A leucine sits at the end of a helix in small ribosomal subunit protein bS6 from Rubritalea, just before a loop that begins with a valine and a lysine. This protein, or possibly one domain of it, is our target, and the binder is a nanobody.

Target sequence: MSRKYEGLVVLDTKGKEGSVDEFVSEVGKVLEANGATLDEVKQLGRKEFAYNARQIEGGVYVNYFFNASPEAVAEIKTALDLVKGIYMHQYRRIG

Starting nanobody: QVQLQESGGGLVQAGGSLRLSCAASGHTDRILTVGWFRQAPGKEREFVGAIEVAGGSPSYADSVKDRFTISRDNAKNTVYLEMNNLKPEDTAVYYCAALGYSDDYDYPGYIKVYWGQGTQVTVSS

Co-folded model of the target and the binder:
Amino acid sequence: MSRKYEGLVVLDTKGKEGSVDEFVSEVGKVLEANGATLDEVKQLGRKEFAYNARQIEGGVYVNYFFNASPEAVAEIKTALDLVKGIYMHQYRRIG
Amino acid sequence: QVQLQESGGGLVQAGGSLRLSCAASGHTDRILTVGWFRQAPGKEREFVGAIEVAGGSPSYADSVKDRFTISRDNAKNTVYLEMNNLKPEDTAVYYCAALGYSDDYDYPGYIKVYWGQGTQVTVSS
């Protein structure tokens, strides 16, 4: 059964040669490949990691709003665990 | 399509070591990253660590950092998980997973996850 989710993803752009927009799009493609239907993608901006700044200057926060089954969300979590350059990602159901 | 097969699981005493293998076959030229996950009874599957095919340092979950080592033999299309100083808390079914490009007609060029079937690791106290 499909539900609406909000995914918060924090990106390390240092590890990618392309633009932030290209990395945001790459993550979106991973979500879709693993059963998500994207509704909206909001880049929330760069934020510094004050206490966690071991050579990490900051990250770009991105909200992905999507529909997926709970089983697909589990697969999405696995896929993003495997993507280099993601500091964290978390999900909550909003519908 | 990509197929993954884990091997090397078994029973080991606490403090001991074990090496798991994840052999890939099929369209292995499409694999980007191989990682390890584990699932203990009654718990959710958790990330253990991962390594990119193109190179670079492996990444690890904090709970296994400094005890587990991931390496890759690209000529054999095999990724290894070397587990040292094993604890009873490491008991789980261990899965390898690969992130790679799909040639699925529904999503040409998209990235997807391929799973192995798992191998049991049991650490006795």

Every structure here, and every verdict on binding, is computed rather than measured. Residues are numbered sequentially along each chain, without an antibody numbering scheme. Each trial makes one or more swaps in the parent sequence, the best design so far, and is compared with it. At the outset, the nanobody has no reliably predicted position on the target.

## Trial 1: position 99

What happens with methionine in place of Leu99, in the binder's CDR3 loop?

Result: Predicted binding is essentially unchanged. One hydrophobic side chain replaces another, and neither yields a dependable complex, so there are no contacts to compare. Leucine stays.

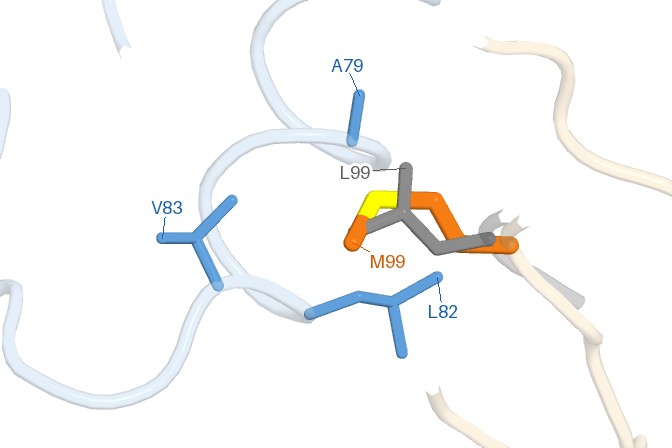
Methionine in place of Leu99 near the target's Ala79, Leu82 and Val83, with the old side chain gray, the new one orange and target residues blue. Each close-up shows one of several predicted models, with close polar atoms joined by dashes; the description keeps to bonds found in a majority of the models.

## Trial 2: positions 33 and 99

What about valine in place of both the binder's Thr33, in CDR1, and its Leu99?

Result: Predicted binding is weaker. Position 33 loses a hydroxyl and position 99 gets shorter, but with the docking still uncertain, contacts cannot explain the decline or assign it to either swap. Both are dropped.

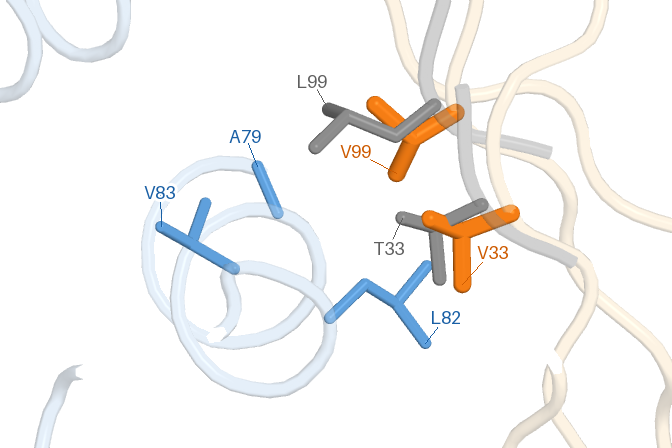
Valine in place of Thr33 and Leu99, with the target's Ala79, Leu82 and Val83.

## Trial 3: position 52

How does the binder fare with phenylalanine in place of Glu52, in CDR2?

Result: Predicted binding is greatly improved. A credible complex appears, with the new ring against the target's Lys84. Glutamate might seem the natural partner for lysine, but lysine also has a long hydrocarbon stem, and covering that stem with a ring is probably what helps. Phe52 enters the parent sequence.

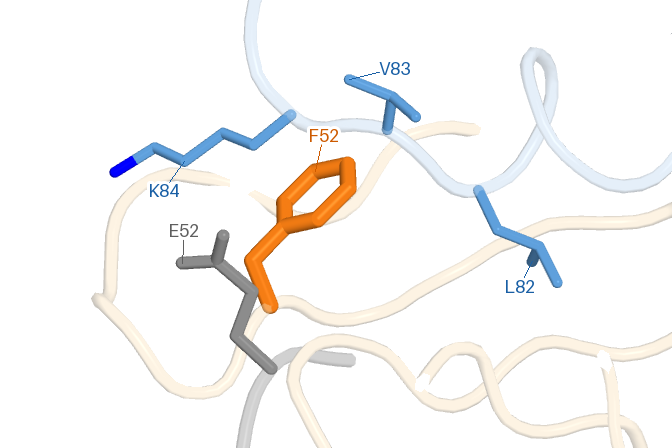
Phenylalanine in place of Glu52, with the target's Leu82, Val83 and Lys84.

## Trial 4: position 35

What follows from asparagine in place of the binder's Gly35, in CDR1?

Result: Predicted binding is far weaker. Glycine just grazes the target's Leu82, and with asparagine the complex is no longer reliably placed. A polar side chain may crowd the leucine where glycine leaves it room. Gly35 is retained.

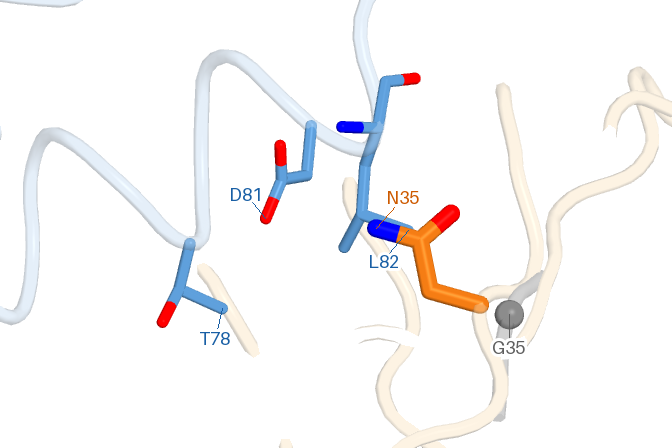
Asparagine in place of Gly35, laid onto the parent's pose, with the target's Thr78, Asp81 and Leu82.

## Trial 5: position 111

And tyrosine in place of the binder's Ile111, in CDR3?

Result: Predicted binding is stronger. Isoleucine only brushes the target's Val30, Ala33 and Asn34. Tyrosine rests against Glu26 and Val30 on that helix, while its backbone hydrogen-bonds to Asn34.

Elsewhere, the binder's Tyr110 gains contact with the target's Lys29 and a hydrogen bond to Glu32, and the binder's Trp115 bonds to the target's Glu75. The binder's Val113 leaves the target's Leu82. The longer, flatter side chain seems to seat the whole loop better, and Tyr111 is carried forward.

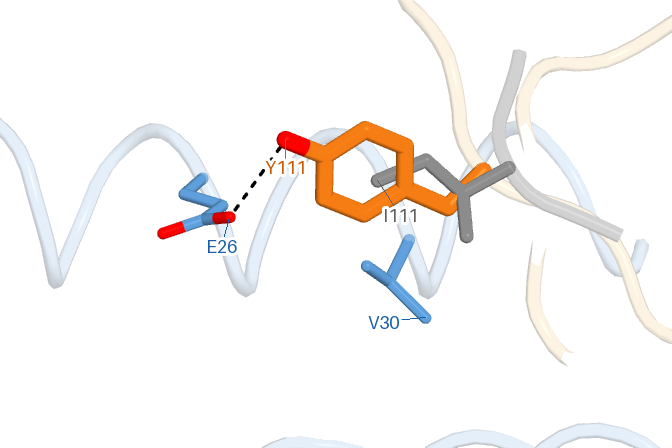
Tyrosine in place of Ile111, with the target's Glu26 and Val30.

## Trial 6: positions 35 and 110

What if the binder has asparagine in place of Gly35 together with isoleucine in place of Tyr110, in CDR3?

Result: Predicted binding is sharply reduced. In the parent sequence, Tyr110 lies against the target's Lys29 and Ala33 and bonds to Glu32, while Gly35 skims the target's Leu82. The variant has no trustworthy docking. Asparagine alone did similar damage in trial 4, so we learn little about isoleucine. Neither is kept.

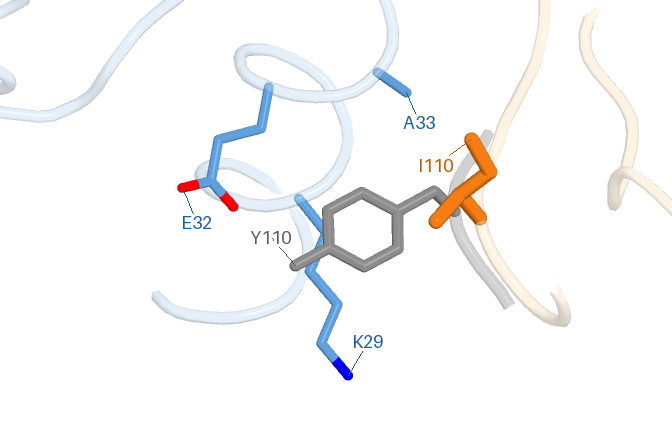
Isoleucine in place of Tyr110, with the variant laid onto the parent's pose and the target's Lys29, Glu32 and Ala33 drawn.

## Trial 7: position 110

What does glycine in place of the binder's Tyr110 do?

Result: Predicted binding is reduced. Tyrosine's contacts with the target's Lys29 and Glu32 vanish, leaving a faint touch on Ala33. The binder's Trp115 loses its bond to the target's Glu75, and its Val113 returns to the target's Leu82. Glycine probably leaves the helix uncovered and the loop too flexible. Tyrosine stays.

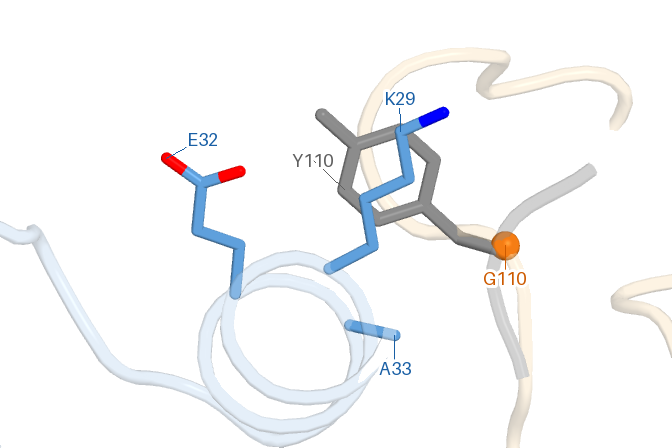
Glycine in place of Tyr110, with the target's Lys29, Glu32 and Ala33.

## Trial 8: position 111

How does aspartate in place of the binder's Tyr111 compare?

Result: Predicted binding is much weaker. The ring's contacts with the target's Glu26 and Val30 and the backbone bond to Asn34 give way to glancing contact with Ala33 and Asn34. Next door, the binder's Tyr110 lets go of the target's Glu32 and Ala33. A short, negative side chain is plausibly a poor match for a hydrophobic valine beside a glutamate. The swap is discarded.

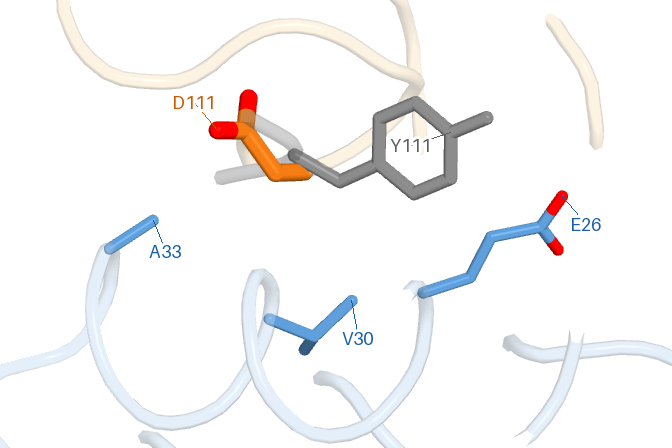
Aspartate in place of Tyr111, with the target's Glu26, Val30 and Ala33.

## Trial 9: position 110

What comes of tryptophan in place of the binder's Tyr110?

Result: The swap reduces predicted binding. Tryptophan still covers the target's Ala33, but loses tyrosine's contacts with Lys29 and Glu32. The bonds from the binder's Tyr111 and Trp115 to the target's Asn34 and Glu75 also go. The bulkier ring may fit awkwardly against the helix, and the parent sequence stands.

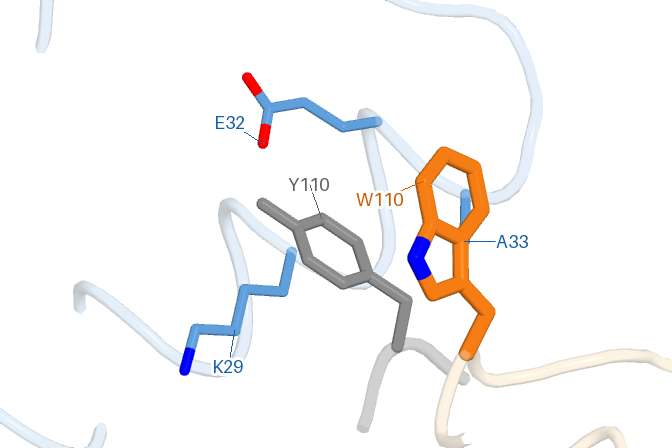
Tryptophan in place of Tyr110, with the target's Lys29, Glu32 and Ala33.

## Trial 10: position 110

And glutamine in place of the binder's Tyr110?

Result: Predicted binding is about the same. Like tryptophan, glutamine keeps only the contact with the target's Ala33, and the same bonds to Glu32, Asn34 and Glu75 disappear. The binder's Val113 trades the target's Thr78 for Leu82. Those bonds therefore look dispensable, and a slim, flexible side chain may simply fit more easily than tryptophan. With no gain, tyrosine remains.

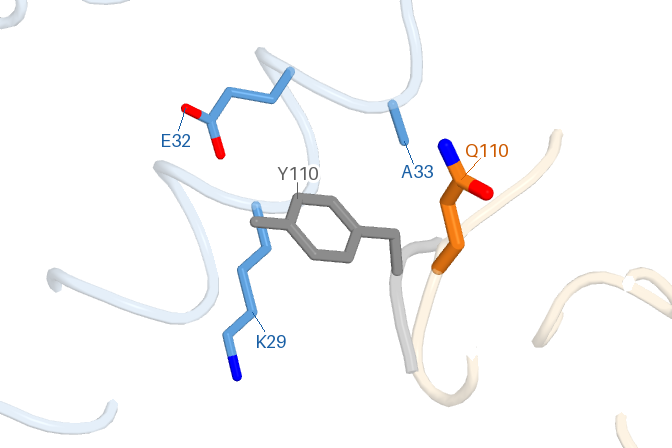
Glutamine in place of Tyr110, with the target's Lys29, Glu32 and Ala33.

## Trial 11: positions 110 and 111

What happens to the binder with tryptophan in place of Tyr110 and glutamate in place of Tyr111?

Result: Predicted binding is greatly reduced. The two tyrosines span the target's helix from Glu26 to Asn34, whereas the variant finds no convincing position. Tryptophan was already unfavorable alone, and glutamate may add repulsion from the target's Glu26, though its share is not isolated. Both are set aside.

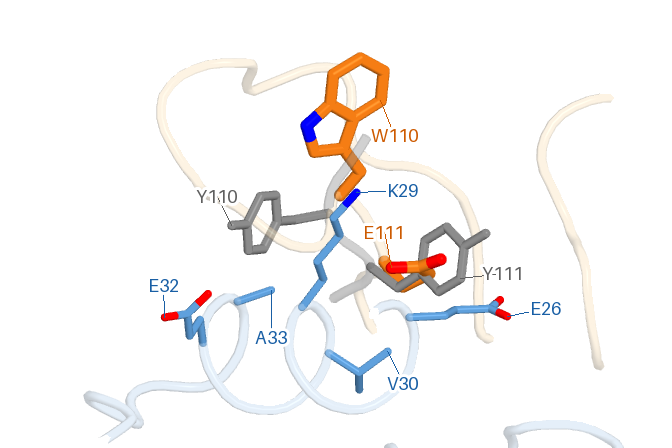
Tryptophan in place of Tyr110 and glutamate in place of Tyr111, with the target's Glu26, Lys29, Val30, Glu32 and Ala33.

## Trial 12: position 110

What is the effect of lysine in place of the binder's Tyr110?

Result: Predicted binding is essentially unchanged. Lysine gives up the target's Lys29 and Glu32 and only grazes Ala33, and the binder's Trp115 loses its bond to the target's Glu75. Perhaps in compensation, the binder's Tyr111 takes over the contact with Lys29. Lysine's own contacts resemble glycine's, so they do not explain why it fares better. Tyr110 stays.

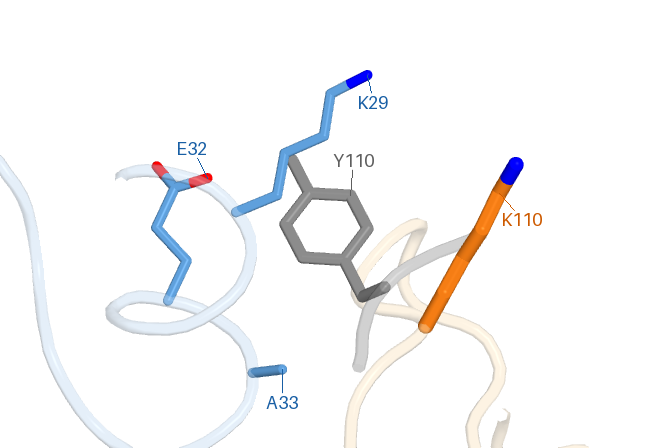
Lysine in place of Tyr110, with the target's Lys29, Glu32 and Ala33.

## Trial 13: positions 99 and 110

How does the binder respond to arginine in place of Leu99 with leucine in place of Tyr110?

Result: Predicted binding is far weaker. Leu99 nestles against the target's Ala79, Leu82 and Val83, and Tyr110 against the helix carrying the target's Ala33, but the variant cannot be docked with confidence. Burying a charge in that hydrophobic patch is a likely cost, although neither swap is tested alone. Neither is adopted.

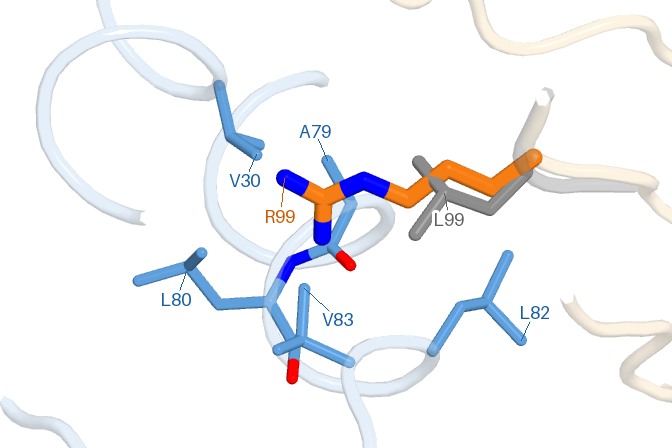
Arginine in place of Leu99, laid onto the parent's pose, with the target's Val30, Ala79, Leu80, Leu82 and Val83.

## Trial 14: position 34

What about isoleucine in place of the binder's Val34, in CDR1?

Result: There is no appreciable change in predicted binding. Valine makes marginal contact with the target's Leu82, and isoleucine makes no consistent contact at all. This side chain probably contributes little to the interface. Valine is kept.

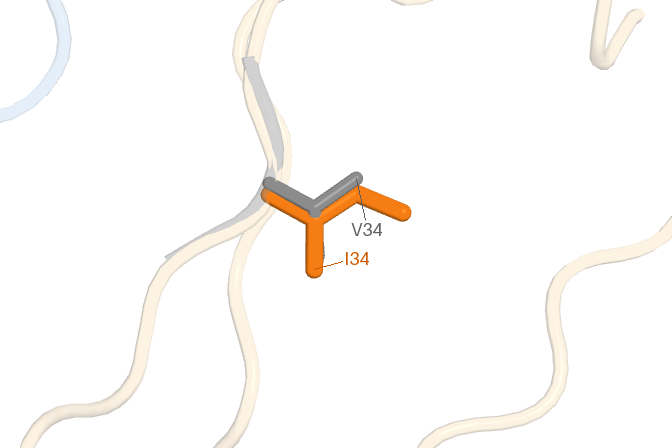
Isoleucine in place of Val34, with no target residue close enough to be drawn.

## Trial 15: positions 52 and 99

What if the binder has tyrosine in place of both Phe52 and Leu99?

Result: Predicted binding holds about level. Tyr52 lies against the target's Lys84, as phenylalanine does. Tyr99 keeps the target's Leu82 and Val83, exchanges Ala79 for Val30, and hydrogen-bonds to Glu26. Meanwhile the binder's Tyr111 and Trp115 lose their bonds to the target's Asn34 and Glu75, so gains and losses may cancel. The parent sequence is unaltered.

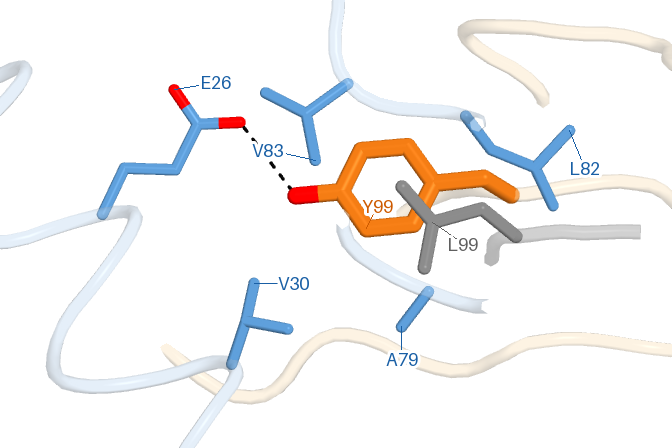
Tyrosine in place of Leu99, with the target's Glu26, Val30, Ala79, Leu82 and Val83.

## Trial 16: positions 33 and 101

What follows from alanine in place of the binder's Thr33, with proline in place of its Tyr101 in CDR3?

Result: Predicted binding is much stronger. Threonine touches the target's Leu82 and hydrogen-bonds to its backbone, while alanine keeps only the nonpolar contact. The binder's Phe52 now reaches Leu82 too, though its Leu99 loses the target's Val83. Neither residue at position 101 has a lasting contact with the target.

Alanine may make room for Phe52, and proline may stiffen CDR3, but the credit cannot be divided. Both swaps are carried forward.

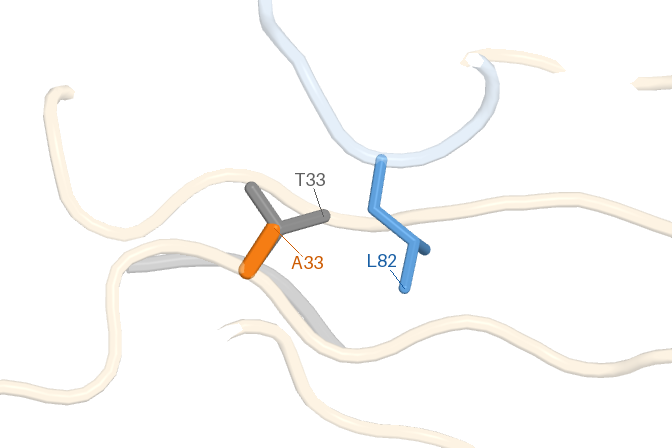
Alanine in place of Thr33, with the target's Leu82.

## The best design

The design from trial 16 is the best overall. It carries Ala33, Phe52, Pro101 and Tyr111, has a confidently modelled interface, and is predicted to bind far more strongly than the starting nanobody.

Final sequence: QVQLQESGGGLVQAGGSLRLSCAASGHTDRILAVGWFRQAPGKEREFVGAIFVAGGSPSYADSVKDRFTISRDNAKNTVYLEMNNLKPEDTAVYYCAALGPSDDYDYPGYYKVYWGQGTQVTVSS

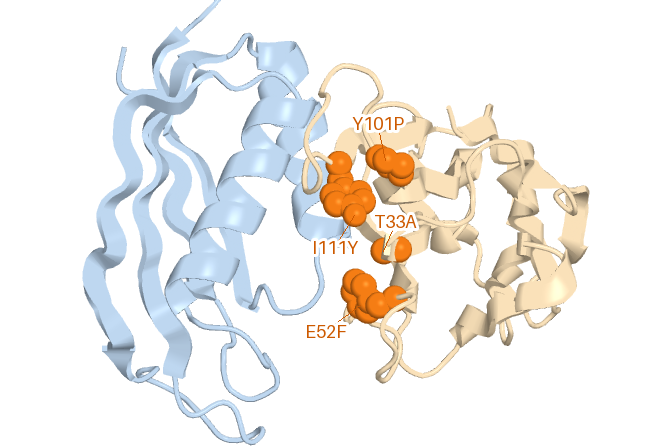
The whole final complex, with the target pale blue, the binder pale orange and side chains that differ from the start as orange spheres.

## What does this target want from a binder?

The predictions favor a hydrophobic enclosure around the target's Leu82, formed by the binder's Ala33, Phe52, Leu99 and framework Phe37. They favor an aromatic ring at binder position 52, lying along the target's Lys84, a small residue at 35, and an uncharged, largely hydrophobic one at 99. Alanine at 33 and proline at 101 are supported as a pair.

Along the target's helix from Glu26 to Asn34, the models prefer tyrosine at binder position 111 and accept tyrosine, glutamine or lysine at 110. The binder's Tyr105 also covers the target's Ala33. On the other helix, the binder's Val113 and Trp115 meet the target's Glu75 and Thr78, and its Phe47 meets the target's Asp81, though no trial varies these.

In the binder, the predictions argue against glutamate at 52, asparagine at 35, an acidic residue at 111, and glycine or tryptophan at 110, and less certainly against arginine at 99. Overall, they appear to reward a close nonpolar fit more than any single hydrogen bond.